Mutating a nanobody against a TRAM domain-containing protein

The starting design was a 120-residue nanobody that sat against a TRAM domain-containing protein from a Candidatus Rokubacteria bacterium, using its CDR2 and CDR3 loops and part of its framework. Every structure and effect described here was computed, not measured.

Target sequence: MGTEAVHREGHVPARAITGRSRRLRALGHRKNLAFRQRLLGTAQEVLVLGTRDRVTGRLTGLTGNYVDVTFDGPDTLIGRLAMVRITAVHAKATDGERMP

Starting binder: QVQLQESGGGLVQAGGSLRLSCAASGRTSSIKLMAWFRQTPGKEREFVAAIVLSTGSTLYADSVKGRLTISRGNAKNTVSLQMNVLKPDDTAVYYCAASERLNSLDPDYWGQGTQVTVSS

A model of the two together, with the target as the first chain:
């Protein structure tokens, strides 16, 4: 007999967490740190996505190799191409600066 | 609620060309981006090209830049992939995809795929 009380308030069910994590991994959208580090200092063409980072307010652009790059820019770039220079690579983030 | 229909796949010799098409039907008014992905056996599905329907802006994987061209078709919610100078490495099942958002390349809808085989 292994019946236990269901966990209550404040806990995300394990199935829900696993599902979201599996979906992200299965779709292969994230490049590892070593790949992203090779881009440091390079100019990358990105498609500017429709959301901003909640903390920094920066835009996100997606390269053709599935690297998300965060950078400052106006909303008029959303849905368009922009050129960004990669300025920093972190464990879970890649930063850039919009090129003129 | 959205169905995607690919066409145009087949067998072609290396150096040749092929044009894939994809039409979206159903509740298509919310689609903002359409894309092509491809998959070879034993590997994960890989991004090929995307186009934003409202602006015509395009993004390409580095491996296909200059050889493959995504464009909007004459009909609404139709895209094509012109594939030139094909290489055996381009052999794959090509999937059409569509998204209602611009905030990720995590498509909401997928087609069933069309086989492209490039022989040497």
């Amino acid at each position: 007999m292994g019946t236990e009380a269901v966990h209550r308030e404040g806990h995300v069910p394990a199935r829900a967490i696993t599902g979201r994590s599996r979906r992200l991994r299965a779709l292969g959208h994230r490049k590892n740190l070593a790949f992203r580090q090779r881009l440091l200092g390079t100019a990358q063409e990105v498609l500017v996505l429709g959301t901003r980072d909640r903390v920094t307010g920066r835009l996100t652009g997606l390269t053709g190799n599935y690297v998300d790059v965060t950078f400052d820019g106006p909303d008029t770039l959303i849905g368009r191409l922009a050129m960004v220079r990669i300025t920093a690579v972190h464990a879970k983030a890649t930063d850039g600066e919009r090129m003129p | 609620q959205v169905q995607l229909q690919e066409s145009g796949g087949g067998l072609v010799q290396a150096g040749g060309s092929l044009r894939l098409s994809c039409a979206a039907s159903g509740r298509t008014s919310s689609i903002k981006l359409m894309a092509w992905f491809r998959q070879t056996p034993g590997k994960e599905r890989e991004f090929v090209a995307a186009i934003v329907l409202s602006t015509g802006s395009t993004l390409y994987a580095d491996s296909v830049k200059g050889r493959l061209t995504i464009s909007r078709g004459n009909a609404k919610n139709t895209v094509s992939l012109q594939m030139n100078v094909l290489k055996p490495d381009d052999t794959a099942v090509y999937y059409c995809a569509a998204s209602e958002r611009l905030n990720s390349l995590d498509p909401d809808y997928w087609g069933q795929g069309t086989q492209v085989t490039v022989s040497s």

Residues are numbered sequentially along each chain, not by an antibody scheme. In CDR2, V52 and L59 rested on target L47, while the binder's T55 and S57 hydrogen-bonded to the backbone of target G79. In CDR3, L102 lay against target L49, and the binder's L105 against target L62 and Y66. From the framework, F37 and F47 met target Y66, D62 hydrogen-bonded to target N65, and K65 formed a salt bridge with target E45. Each design below made one mutation in the best binder so far, called the template.

With L102A, the binder was predicted to hold the target far less firmly. The leucine had covered target L49 and shared a backbone hydrogen bond with target G50, whereas the alanine design found no reliable pose. Alanine has the same backbone, so the leucine side chain's fit probably held this part of CDR3 in place.

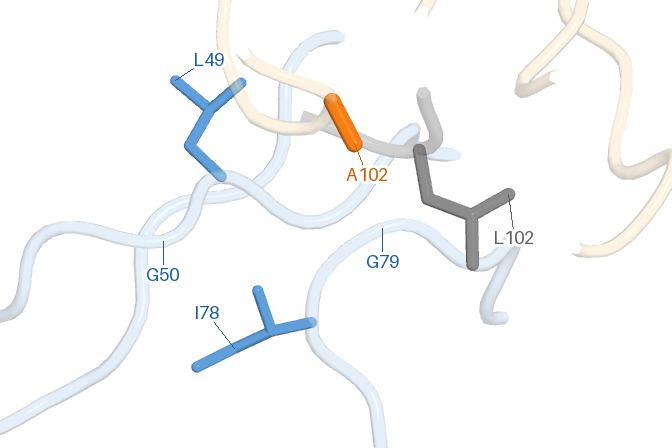
L102A beside target L49, G50, I78 and G79, with the old side chain in gray, the new one in orange and target residues in blue. Each close-up shows one of several predicted models, with close polar atoms joined by dashes; the text counts only contacts that most of the models share.

When the binder carried S99A, its predicted affinity rose. Neither residue at this CDR3 position made a lasting contact with the target, so the contacts do not explain the gain. This design became the template.

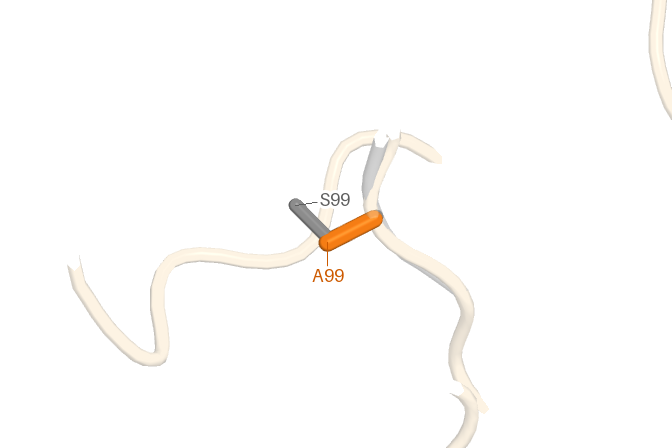
S99A, with no target residue near enough to draw.

According to the prediction, P107V made the binder no better or worse at holding the target. Proline had made no lasting contact, and valine only grazed target R22. The pose shifted and binder N103 gained a hydrogen bond to target T51, without net benefit, so the template kept proline.

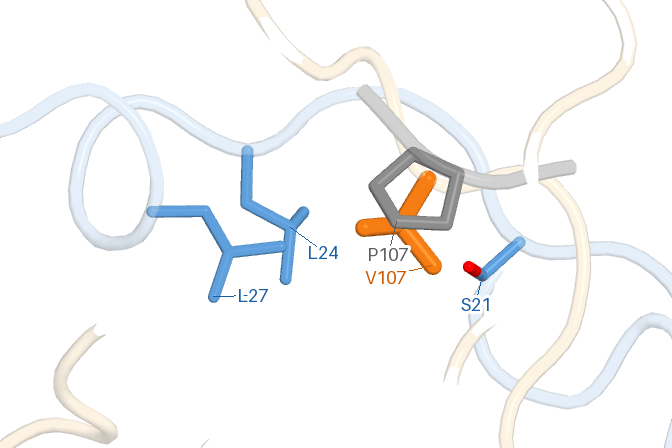
P107V near target S21, L24 and L27.

The binder was altered by S57L, and its modelled grip was greatly loosened. Serine had bonded to the backbone of target G79 and leaned on target R80. Leucine is larger and has no hydroxyl to offer that backbone, which may be why no convincing pose emerged.

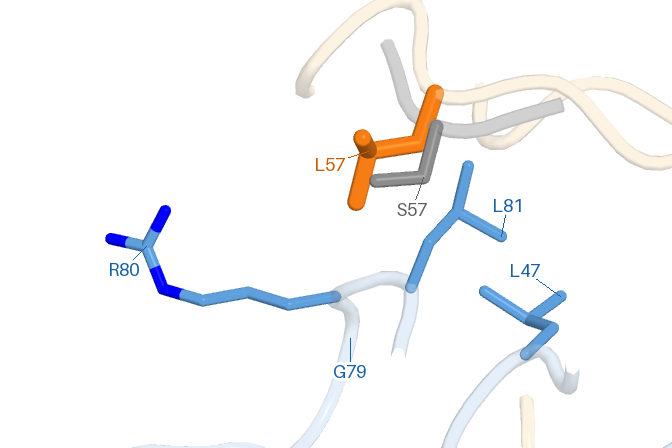
S57L with target L47, G79, R80 and L81.

With S104P, the binder was predicted to hold the target more firmly. Serine had only brushed target L49, but proline settled against target L47 and L62. As the pose adjusted, binder D62 gained a backbone hydrogen bond with target G64, and binder L102 pressed onto target G50. Proline's nonpolar ring likely suited the two leucines and may also have stiffened CDR3. The mutation joined S99A in the template.

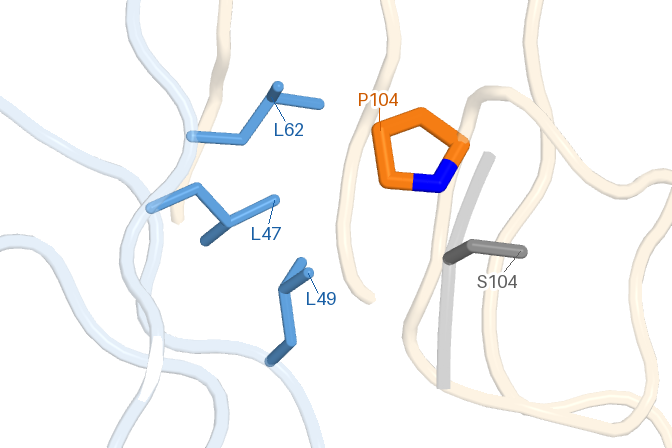
S104P with target L47, L49 and L62.

Once the binder carried S57R, its computed affinity fell. In place of serine's bond to target G79, arginine formed a salt bridge with target D68, and the binder sat in a different pose. The new charge pair apparently did not make up for the original arrangement.

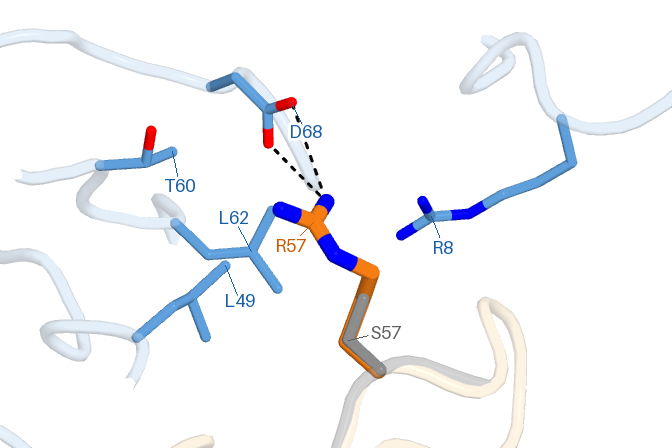
S57R with target R8, L49, T60, L62 and D68, the old binder laid onto the new pose.

According to the prediction, L59S made the binder much worse at holding the target. Leucine had spanned target L47, L62 and T63, while serine reached only the first. The shifted binder picked up some packing elsewhere but lost the hydrogen bond from its D62 to target N65. A small polar side chain was probably poor cover for these largely hydrophobic strand residues.

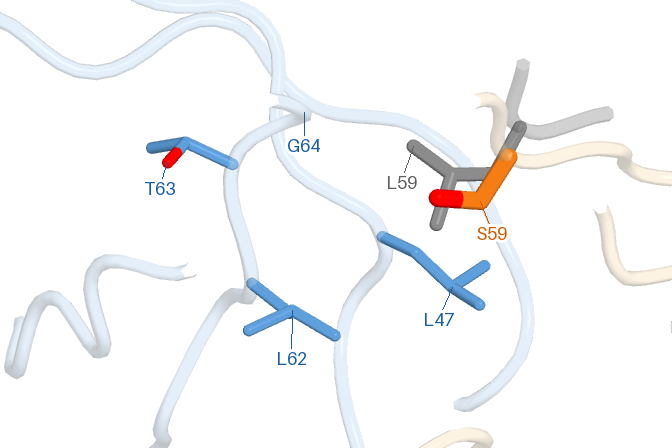
L59S with target L47, L62, T63 and G64.

The mutation T55W loosened the binder's predicted grip. Tryptophan lay against target G79 and R80 but gave up threonine's hydrogen bond to the G79 backbone. The pose moved, and binder D62 lost its bond to target N65. Extra bulk seemed a poor substitute for a hydroxyl at this target loop.

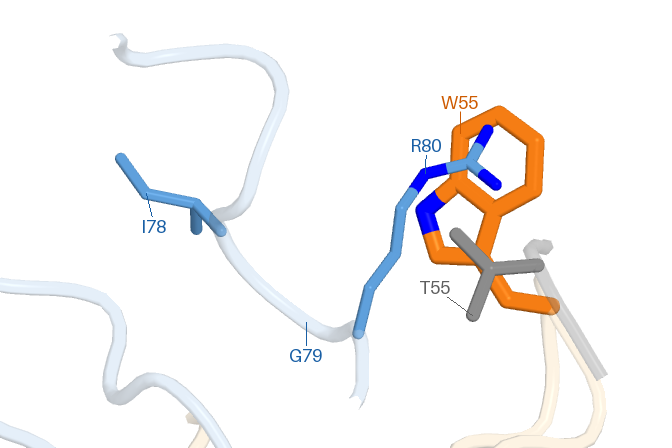
T55W with target I78, G79 and R80.

With L105N, the binder held the target less firmly in the prediction. Leucine had nestled against target R25, L62 and Y66, its backbone bonding to target S21 and R25. Asparagine kept only Y66, though it added a hydrogen bond there. In the shifted pose, binder W110 reached target L24, but binder P104 left target L47. The site appeared to prefer broad nonpolar contact.

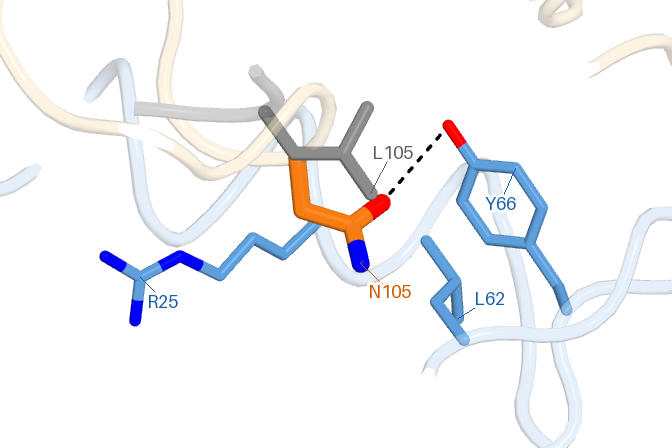
L105N with target R25, L62 and Y66.

When the binder carried T58I, its expected affinity rose. Both threonine and isoleucine merely skimmed target L81. The pose shifted, bringing binder D62 against target G64 and binder N103 against target L49, at the cost of the bond to target N65. The same changes had accompanied L59S, so the contacts leave this gain unexplained. T58I was added to the template.

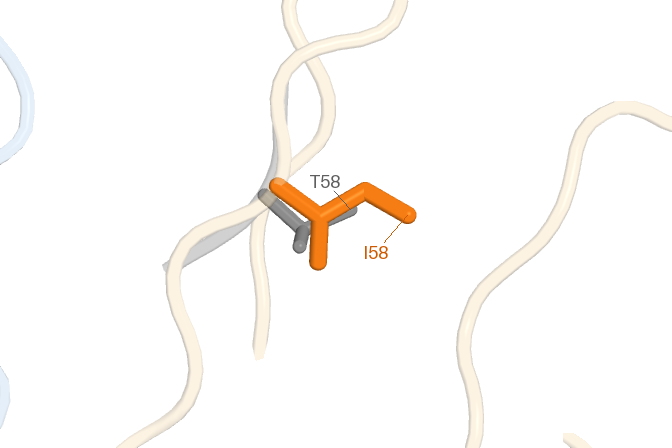
T58I, with no target residue near enough to draw.

According to the prediction, T55D made the binder far worse at holding the target. Threonine had bonded to target G79 and rested on target R80, but the aspartate design had no dependable pose. Although an acid might seem a good partner for arginine, a charged aspartate cannot donate a hydrogen bond as a hydroxyl can, and that plausibly mattered more.

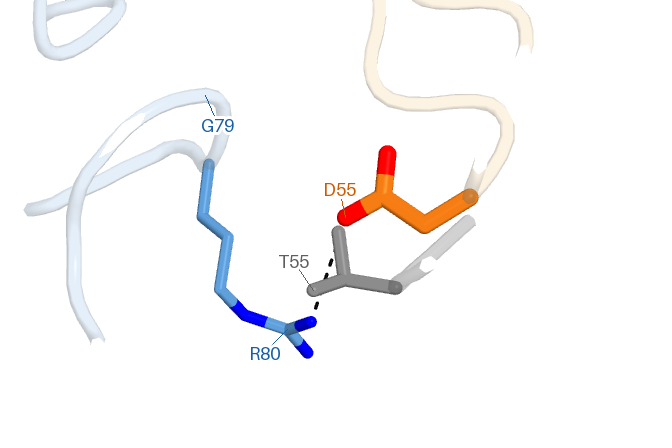
T55D with target G79 and R80.

The binder was altered by S57F, which sharply loosened its computed grip. Where serine had engaged target G79 and R80, phenylalanine gave no trustworthy pose. Together with leucine and arginine, it suggested that this position needed a small side chain able to bond to the target backbone.

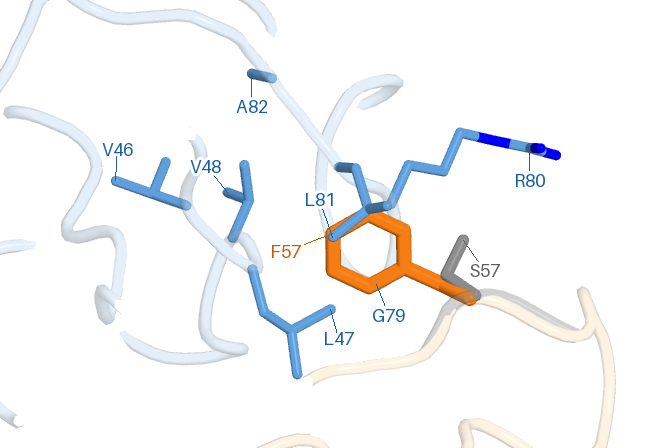
S57F on the earlier design's pose, with target L47, G79, R80 and L81 among its neighbors.

With I58Y, the binder was predicted to hold the target much less firmly. Tyrosine, like isoleucine, hardly met target L81, but the pose moved and the neighboring binder residue S57 lost its bond to target G79. The large ring may have disturbed the seating of CDR2.

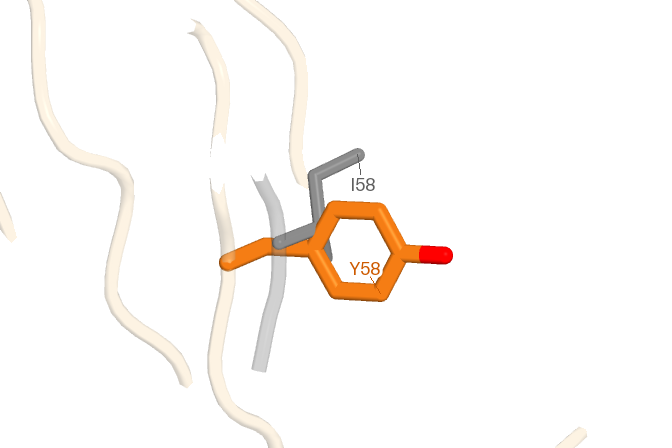
I58Y, with no target residue near enough to draw.

When the binder carried L59M, its predicted affinity fell. Methionine touched target L47, L62 and T63 just as leucine had, in a shifted pose, so the contacts alone do not account for the loss. It cost less than serine had, which suggested that hydrophobic bulk mattered and that leucine's branched shape fitted best.

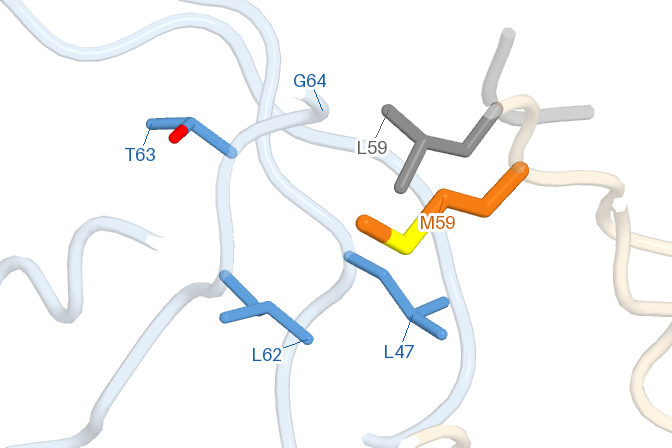
L59M with target L47, L62, T63 and G64.

According to the prediction, I58A left the binder about as good at holding the target as before. Alanine had the same glancing contact with target L81, so the earlier gain at this position probably did not depend on isoleucine's bulk. The template kept isoleucine.

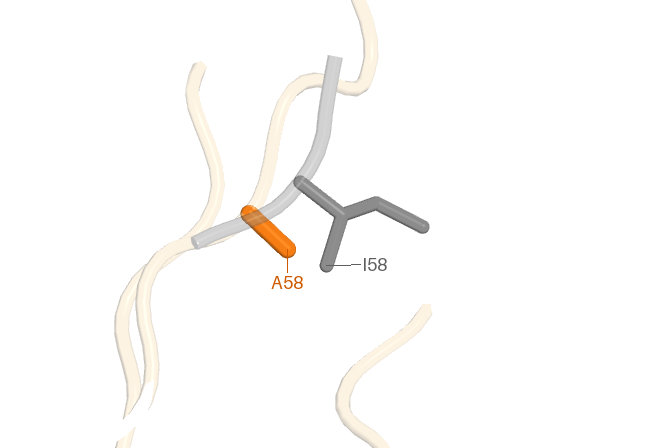
I58A, with no target residue near enough to draw.

The mutation V52Y greatly loosened the binder's modelled grip. Valine had fitted against target L47 and G79, while tyrosine kept only G79. The binder shifted, bringing its A61 onto target Y66. The ring was probably too large for the space that valine had filled.

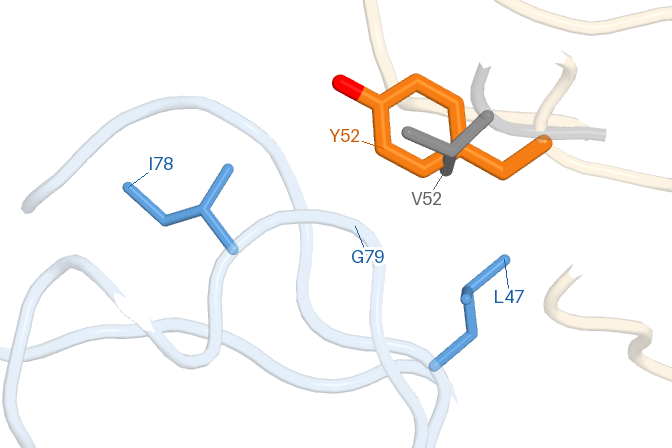
V52Y with target L47, I78 and G79.

With L102W, the binder was expected to hold the target far less firmly. In this template, leucine lay on target G50 and I78 and made the backbone hydrogen bond with G50. Tryptophan reached target L49 and G79 as well, but that bond disappeared as the pose shifted, as did the one from binder S57 to target G79. Alanine had apparently been too small here, and tryptophan too large.

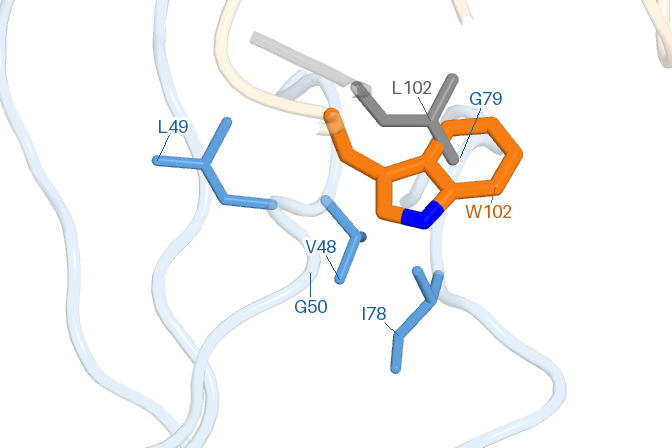
L102W with target V48, L49, G50, I78 and G79.

The best design overall carried S99A, S104P and T58I. It was predicted to bind far better than the starting design, with a confidently modelled interface.

Final binder: QVQLQESGGGLVQAGGSLRLSCAASGRTSSIKLMAWFRQTPGKEREFVAAIVLSTGSILYADSVKGRLTISRGNAKNTVSLQMNVLKPDDTAVYYCAAAERLNPLDPDYWGQGTQVTVSS

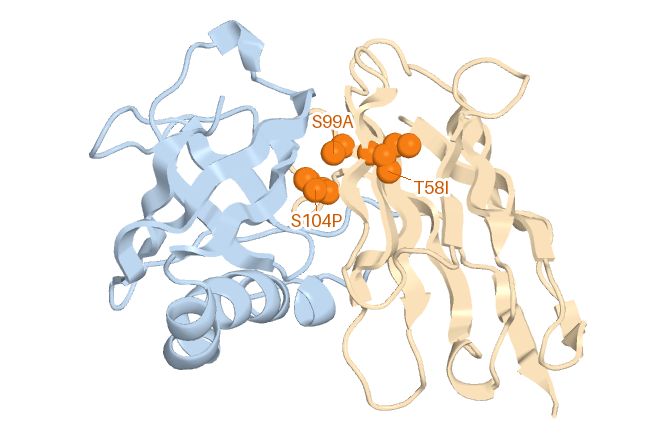
The whole final complex, with the target in pale blue, the binder in pale orange and the side chains changed by S99A, S104P and T58I as orange spheres.

Against this target, the predictions favored a binder that covered the hydrophobic surface around target L47, L49, L62, Y66 and I78 with nonpolar side chains of moderate size. Binder V52, L59, L102, P104 and L105 did that work, supported by the framework's F47, D62 and K65. The predictions also favored small hydroxyl side chains at binder positions 55 and 57, both bonding to the backbone of target G79. Away from the main contacts, alanine was preferred to serine at binder position 99, and isoleucine or alanine served at 58.

The changes to avoid in the binder were large aromatic rings at 52, 55, 57, 58 and 102, charges at 55 and 57, and smaller or polar replacements for the interface leucines. A new contact, even a salt bridge, did not improve predicted binding in any design that lost a hydrogen bond to target G79.